Designing a minibinder against a DUF2807 domain-containing protein

The target is a DUF2807 domain-containing protein.

Target sequence: MMLKKGLLLTFILLLSTTLQAQKKERIKGNKSVTTQETPISSFNKILVGENFFIDIIEGESASVFIEADDNLHDVIKFNVADSVLTFKTTKKITSSKKLSIKVIYTKALKEIETIDDGEISSLTSVDLEGVSVKSSGTSKVFLNVKSQNFSLISSGRSKVKLNVTSNETKFELNDNSKLDALINADRMHIDLYNRSDAKVRGNLDKLKVRAGNSSNIVAKELVSINCEVLSEDNSDVAVNVTEELFIDVTGNGEVYIYNEPKITLNKFANTAKLHKKEI

Starting binder: DDDLEELLNAEIVSEEEERVDGKIIRYLRVKAKDENGKEYFEDLKQIEEEDENGKINWTLGLLPAKKQ

A model of the two together, with the target as the first chain:
Amino acid sequence: MMLKKGLLLTFILLLSTTLQAQKKERIKGNKSVTTQETPISSFNKILVGENFFIDIIEGESASVFIEADDNLHDVIKFNVADSVLTFKTTKKITSSKKLSIKVIYTKALKEIETIDDGEISSLTSVDLEGVSVKSSGTSKVFLNVKSQNFSLISSGRSKVKLNVTSNETKFELNDNSKLDALINADRMHIDLYNRSDAKVRGNLDKLKVRAGNSSNIVAKELVSINCEVLSEDNSDVAVNVTEELFIDVTGNGEVYIYNEPKITLNKFANTAKLHKKEI
Amino acid sequence: DDDLEELLNAEIVSEEEERVDGKIIRYLRVKAKDENGKEYFEDLKQIEEEDENGKINWTLGLLPAKKQ
């Protein structure tokens, strides 16, 4: 008798949760703004999705600060599971007087990911040994980073704006993603595919660029000492190189060369073009 | 010409030049060697122009192979 009643109760609870998951109720902020601080477990990854806008700042202990209309605090859920901090809403917030979410991270942070329409911004420089960033959907990333190693994988229609000081940097841009970056590093490796687009400035010892499909990179304000370029399909690559430049350009690829490097042309095929620009 | 031959790792075997709207257009035929040492020819178009600041820019593009 009790087993059958327990099964019926469990079934009713499951039905209720599925109905709520199909459509979120709407909520408006009550214009009575309050601030709450919630200590959280240490995390090594932050995942920002839905349409959250998260500001991050370094501190000694991990916590979440929310300044919002008082009735919105219970709508914003966050937790740390398996060292991953995530956010969700239980209702669709249609208006607010204030909605500010600040996350205090520690030196344990290693990975930042944005999905859906999520946005993340650093208020101060992210000073970590290594930082890995992934962006997808229509998400946005705005970071100032100081690290030994930095990496980005972007896809979808995500937009990433960076100021990075590092030793090693590695970038992969896919789909229709866009990068706008100031990079000062020893080495940078960037791969562009699909219809991705990058604008990069700064200073490097070594730059390696691979551009395929219909991708585009404008790095005429990125001064590198030595550079390797592979441009293929319908891709466009603009670089500024002071000493040595190695080029493979094929298909309908186009390479724009700024400054006066010694150029080694390993491959020059199909309907490819080289453009030489004096500075 | 020595600079262009060095860039292409090839010998310029013919050159025609024309001037159009303040640009210098050069049609080049070069002789090069493949990885096996076999000689082949490529046809190229170079466009050279001076910008408004007096700086010399050029474009070098491969022309399609001539059809029979």

All structures and changes in binding described here come from prediction, not measurement.

1. L7W+T59N+G61F comes out far behind the starting binder in the prediction. Originally, binder Leu7 rests against target Ile263 and Leu265, Thr59 hydrogen-bonds to target His275, and Gly61 only grazes the surface. The variant cannot be placed reliably. Two added aromatic rings may crowd the interface, but no single replacement can be blamed.

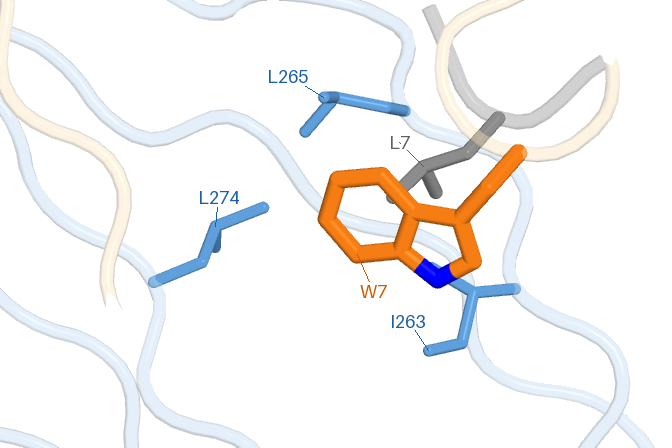
L7W overlaid on the earlier pose, with the old side chain gray, the new one orange, and target Ile263, Leu265 and Leu274 blue. In every panel, a dashed line is a polar contact in that particular model; the text counts only contacts that most of the models share.

2. With N36D+G61E+L62P, computed binding goes down. Binder position 36 makes no lasting contact either way, while Glu61 gains one with target Lys273. Pro62 still touches target Phe268 and Ala269 but loses Asn270 and the backbone hydrogen bond to Ala272. Proline has no amide hydrogen and probably suits this binder strand poorly.

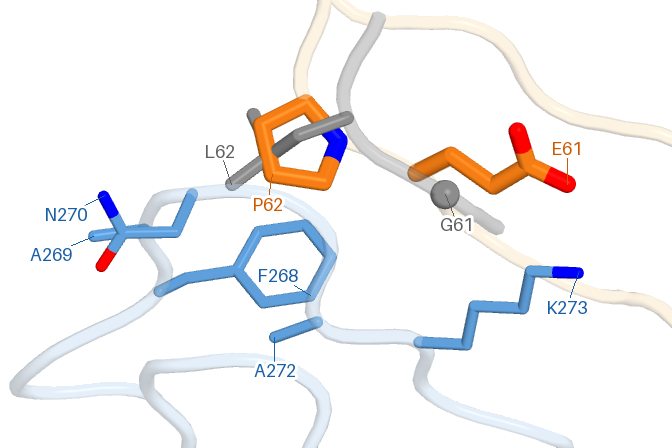
L62P and G61E beside target Phe268, Ala269, Asn270, Ala272 and Lys273.

3. L8A+I56R+L62V is inferior by the score. Shortening binder Leu8 removes its contact with target Phe268, and Val62 gives up target Asn270 and the Ala272 hydrogen bond. Arg56 preserves the backbone bond to target Glu278, so the two smaller side chains are the likelier causes.

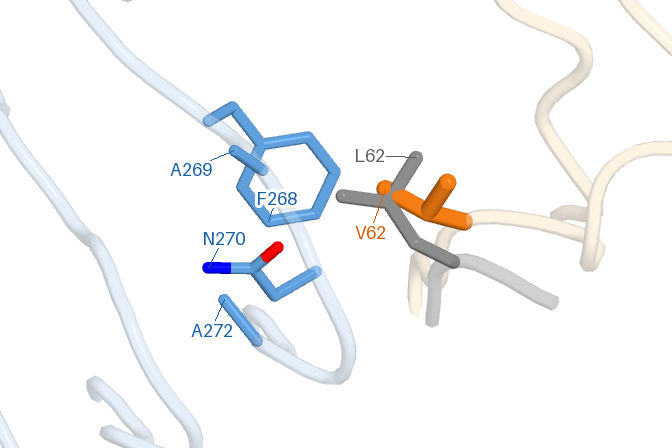
L62V with target Phe268, Ala269, Asn270 and Ala272.

4. For W58H, predicted affinity is lower. Binder Trp58 lies against target Leu274 and Lys276. Histidine keeps the backbone hydrogen bond to Lys276 but loses both packing contacts, suggesting that the broad indole ring adds something that strand pairing alone cannot supply.

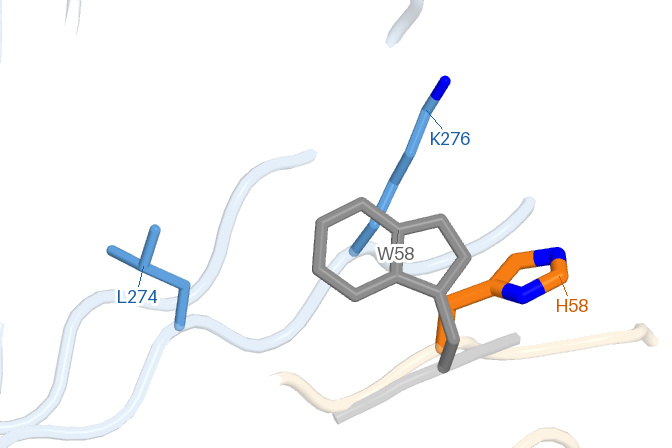
W58H next to target Leu274 and Lys276.

5. L7M comes out ahead in the prediction and becomes the parent sequence. In the binder's first helix, Met7 retains target Ile263 and Leu265, reaches Leu274, and forms a backbone hydrogen bond with Leu265. Binder Glu6 gains a salt bridge to target Lys262, although binder Leu8 leaves target Phe268. Methionine's flexible, unbranched chain plausibly fits this hydrophobic patch better.

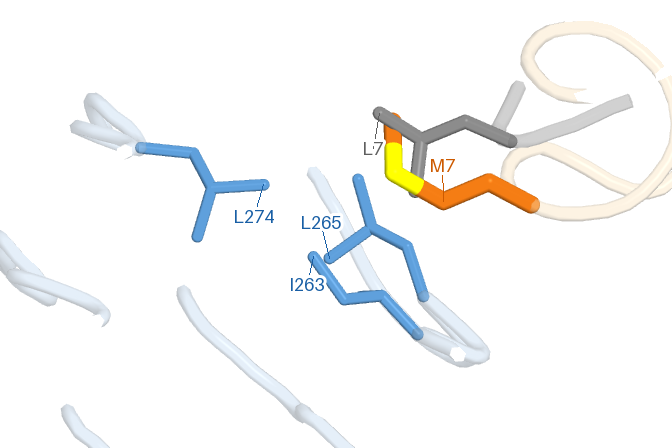
L7M among target Ile263, Leu265 and Leu274.

6. E6Y+K55Q+L60F is far inferior to the parent sequence by the score, with no dependable bound structure. The replacements remove binder Glu6's charge, which pairs with target Lys262, alter Lys55 beside target Glu278 and Ile279, and enlarge Leu60 against target Phe268. Their effects cannot be separated here.

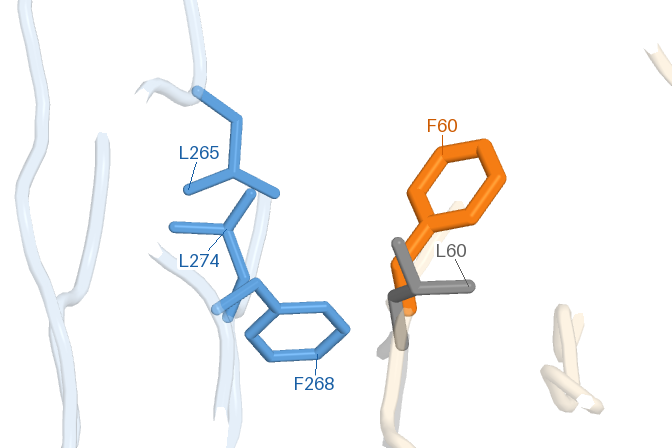
L60F overlaid on the earlier pose, with target Leu265, Phe268 and Leu274.

7. L62G sends computed binding sharply down. Binder Leu62 covers target Phe268 and Ala269, whereas glycine offers only a backbone hydrogen bond to target Asn270. Binder Met7 also loses target Leu274. Lost hydrophobic contact and a floppier strand are both plausible costs.

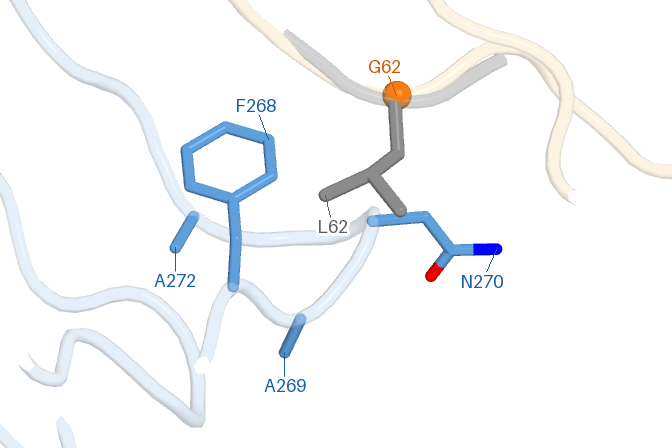
L62G near target Phe268, Ala269, Asn270 and Ala272.

8. With E6P, predicted affinity is much lower. The salt bridge to target Lys262 disappears, and binder Pro6 merely brushes target Thr264. Neighboring Met7 loses its packing against target Ile263 and Leu274 and its backbone bond to Leu265, so proline may disturb how the helix presents that residue.

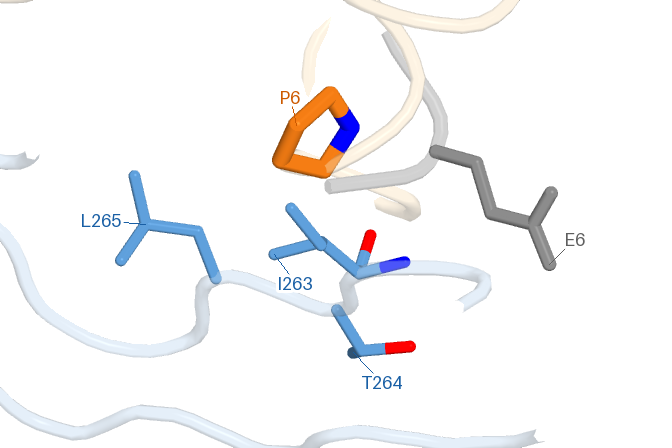
E6P with target Ile263, Thr264 and Leu265, the old binder overlaid on the new pose.

9. M7V+W58T+L62I falls far behind in the prediction and yields no trustworthy pose. In the parent sequence, binder Met7 and Trp58 both meet target Leu274, while Leu62 meets target Phe268. All three become beta-branched and two become smaller, which may leave them unable to reach those surfaces.

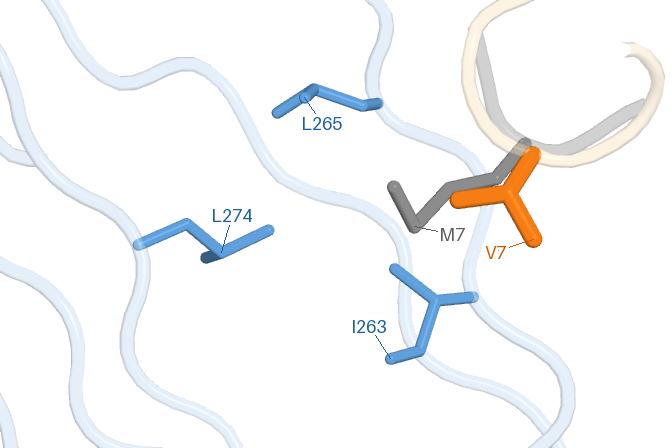
M7V overlaid on the earlier pose, with target Ile263, Leu265 and Leu274.

10. L44F+L60F+L62Y comes out about level in the prediction and is not kept. All three binder positions still contact target Phe268, with Phe60 adding target Leu274 and Tyr62 adding target Asn270. Aromatics seem tolerated here without net benefit, which also makes L60F alone a less likely explanation for trial 6.

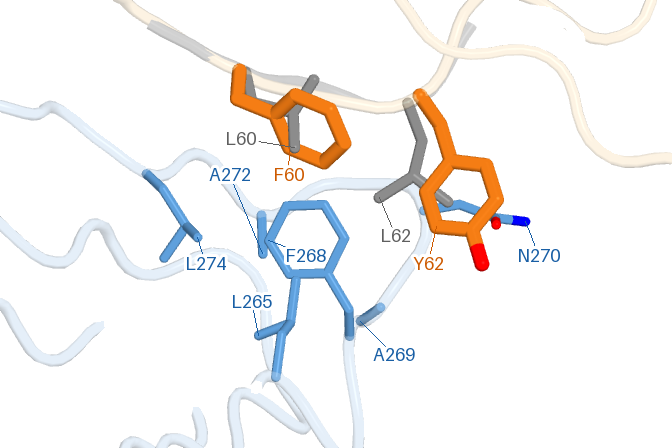
L60F and L62Y with target Leu265, Phe268, Ala269, Asn270, Ala272 and Leu274.

11. L62P on its own is far inferior by the score. Binder Pro62 touches target Phe268 and Ala269 just as leucine does, so local contacts do not explain the drop. Elsewhere, binder Glu6 loses its salt bridge, and Met7 trades target Leu274 for Glu260 and Lys276. Proline's backbone restriction may be felt across the interface.

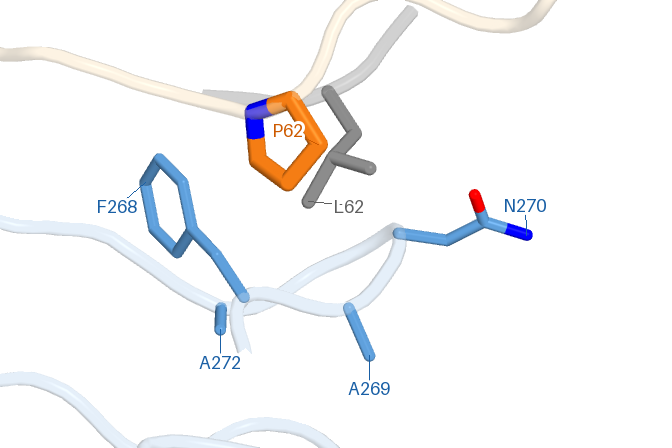
L62P beside target Phe268, Ala269, Asn270 and Ala272.

12. For E6Q+T59F+G61W, computed binding goes down steeply, and the binder's placement is uncertain. Binder Gln6 lacks the charge that pairs with target Lys262, and Phe59 lacks threonine's hydroxyl beside target His275. As in trial 1, replacing binder Thr59 coincides with a bulky ring at 61, so either could matter.

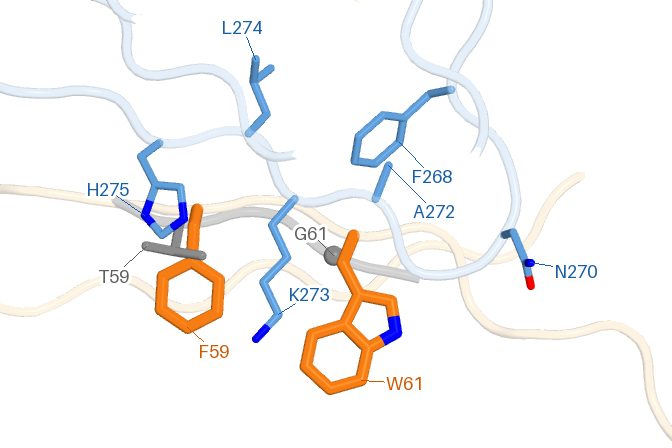
T59F and G61W with target Phe268, Asn270, Ala272, Lys273, Leu274 and His275.

13. D1S+E16K+G61T is superior by the score, and all three replacements enter the parent sequence. Binder positions 1 and 16 have no persistent target contact before or after. Thr61 leans on target Lys273, where glycine offers almost nothing, and threonine favors strands. That makes G61T the likeliest contributor, though it is not tested alone.

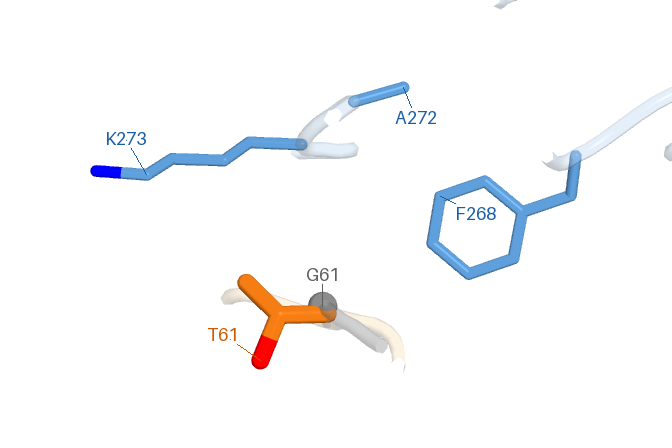
G61T near target Phe268, Ala272 and Lys273.

14. Predicted affinity is far lower with M7Y+W58S+L62W, and no convincing complex emerges. Serine removes the binder ring that lies on target Lys276, while larger residues must fit at binder position 7, by target Ile263, and at 62, by target Phe268. Lost packing and crowding could both contribute.

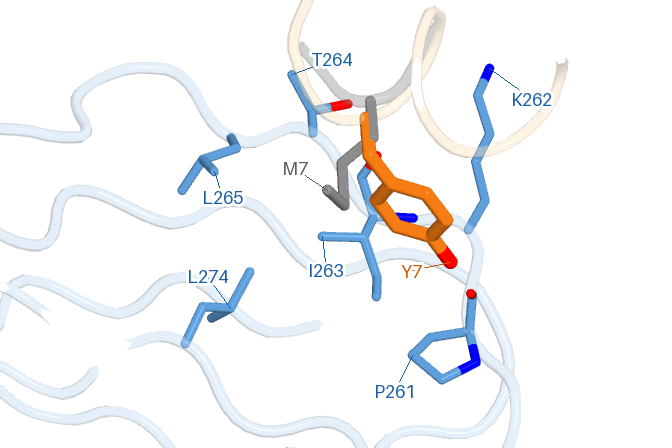
M7Y overlaid on the earlier pose, with target Pro261 through Leu265 and Leu274.

15. With E42L, computed binding goes up, and the replacement is carried forward. Glu42, on the binder's third strand, has no stable target contact, but leucine reaches target Phe268, probably extending the nonpolar cover over that ring. Binder Met7 moves its backbone bond from target Leu265 to Ile263, and binder Glu6 exchanges its salt bridge for a backbone hydrogen bond to target Lys262.

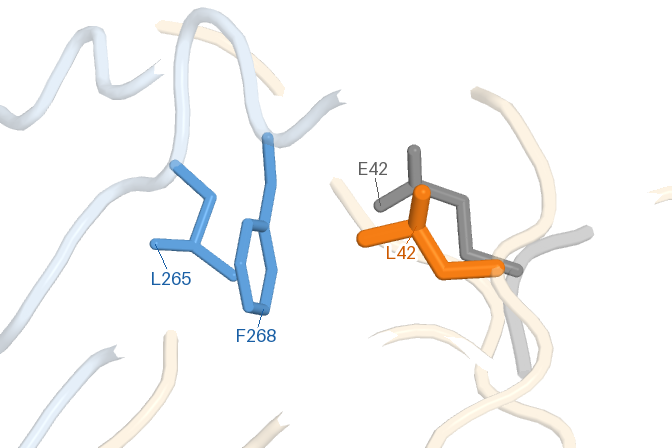
E42L with target Leu265 and Phe268, the old binder overlaid on the new pose.

16. E5D+N57M+L60I lands far behind in the prediction. Binder Met57 loses asparagine's contact with target Lys277 and its hydrogen bond to the Glu278 backbone. Binder Ile60 keeps its backbone bond to target Leu274 but no longer packs against it. Position 5 hardly engages the target, so the two strand replacements are the stronger suspects.

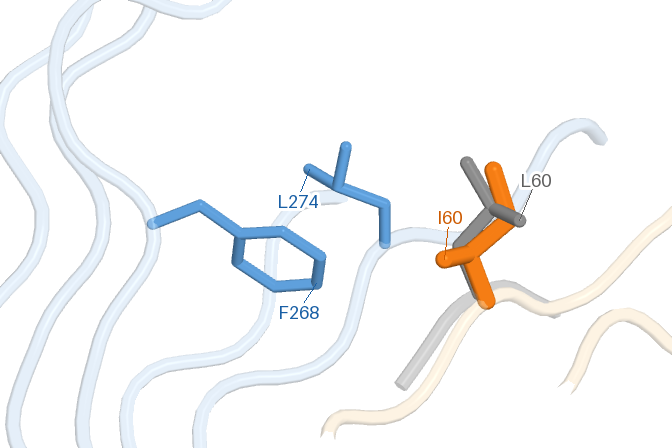
L60I next to target Phe268 and Leu274.

17. L42Q gives lower predicted affinity. Binder Gln42 loses target Phe268, the pose shifts, and binder Glu6 and Met7 largely return to their earlier contacts. Since neither glutamate nor glutamine engages the ring, leucine's advantage probably comes from hydrophobic packing rather than simply removing a charge.

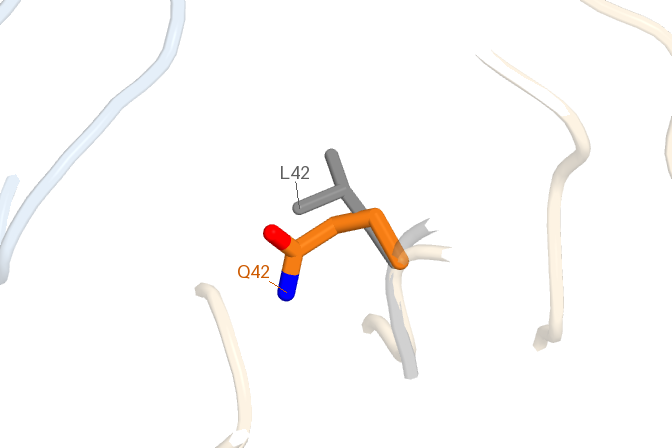
L42Q, with the old binder overlaid on the new pose.

The best design comes from trial 15 and carries D1S+L7M+E16K+E42L+G61T. Its predicted affinity is far higher than the starting binder's, and its interface is modelled with confidence.

Final binder: SDDLEEMLNAEIVSEKEERVDGKIIRYLRVKAKDENGKEYFLDLKQIEEEDENGKINWTLTLLPAKKQ

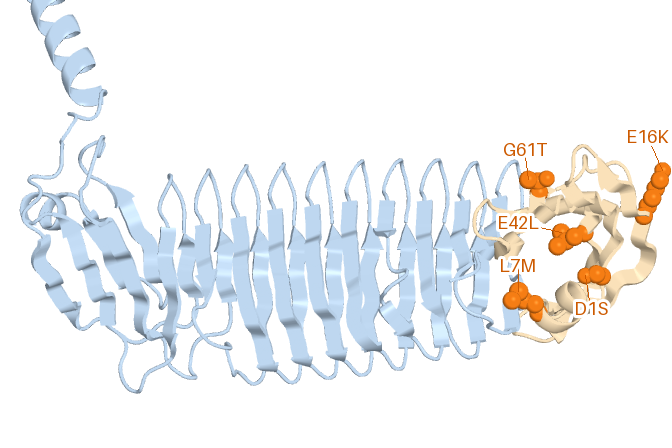
The final complex, with the target pale blue, the binder pale orange, and side chains that differ from the start as orange spheres.

The predictions favor a binder strand, residues 55 to 62, paired with the target's last strand through backbone hydrogen bonds to Leu274 and Lys276. Along it, they favor a large aromatic at 58, hydrophobic side chains at 60 and 62, and probably threonine at 61. Binder Asn57 and Thr59 supply polar contacts to target Glu278 and His275, though neither is tested alone. Target Phe268 is best served by a nonpolar cluster, here binder leucines 42, 44, 60 and 62, and the patch around target Ile263 by a flexible methionine at binder position 7.

On the binder, the predictions disfavor proline at 6 or 62, glycine at 62, a smaller residue at 58 and a polar one at 42. Bulky aromatics at 7 or 61 also look risky, although that evidence comes only from combined replacements.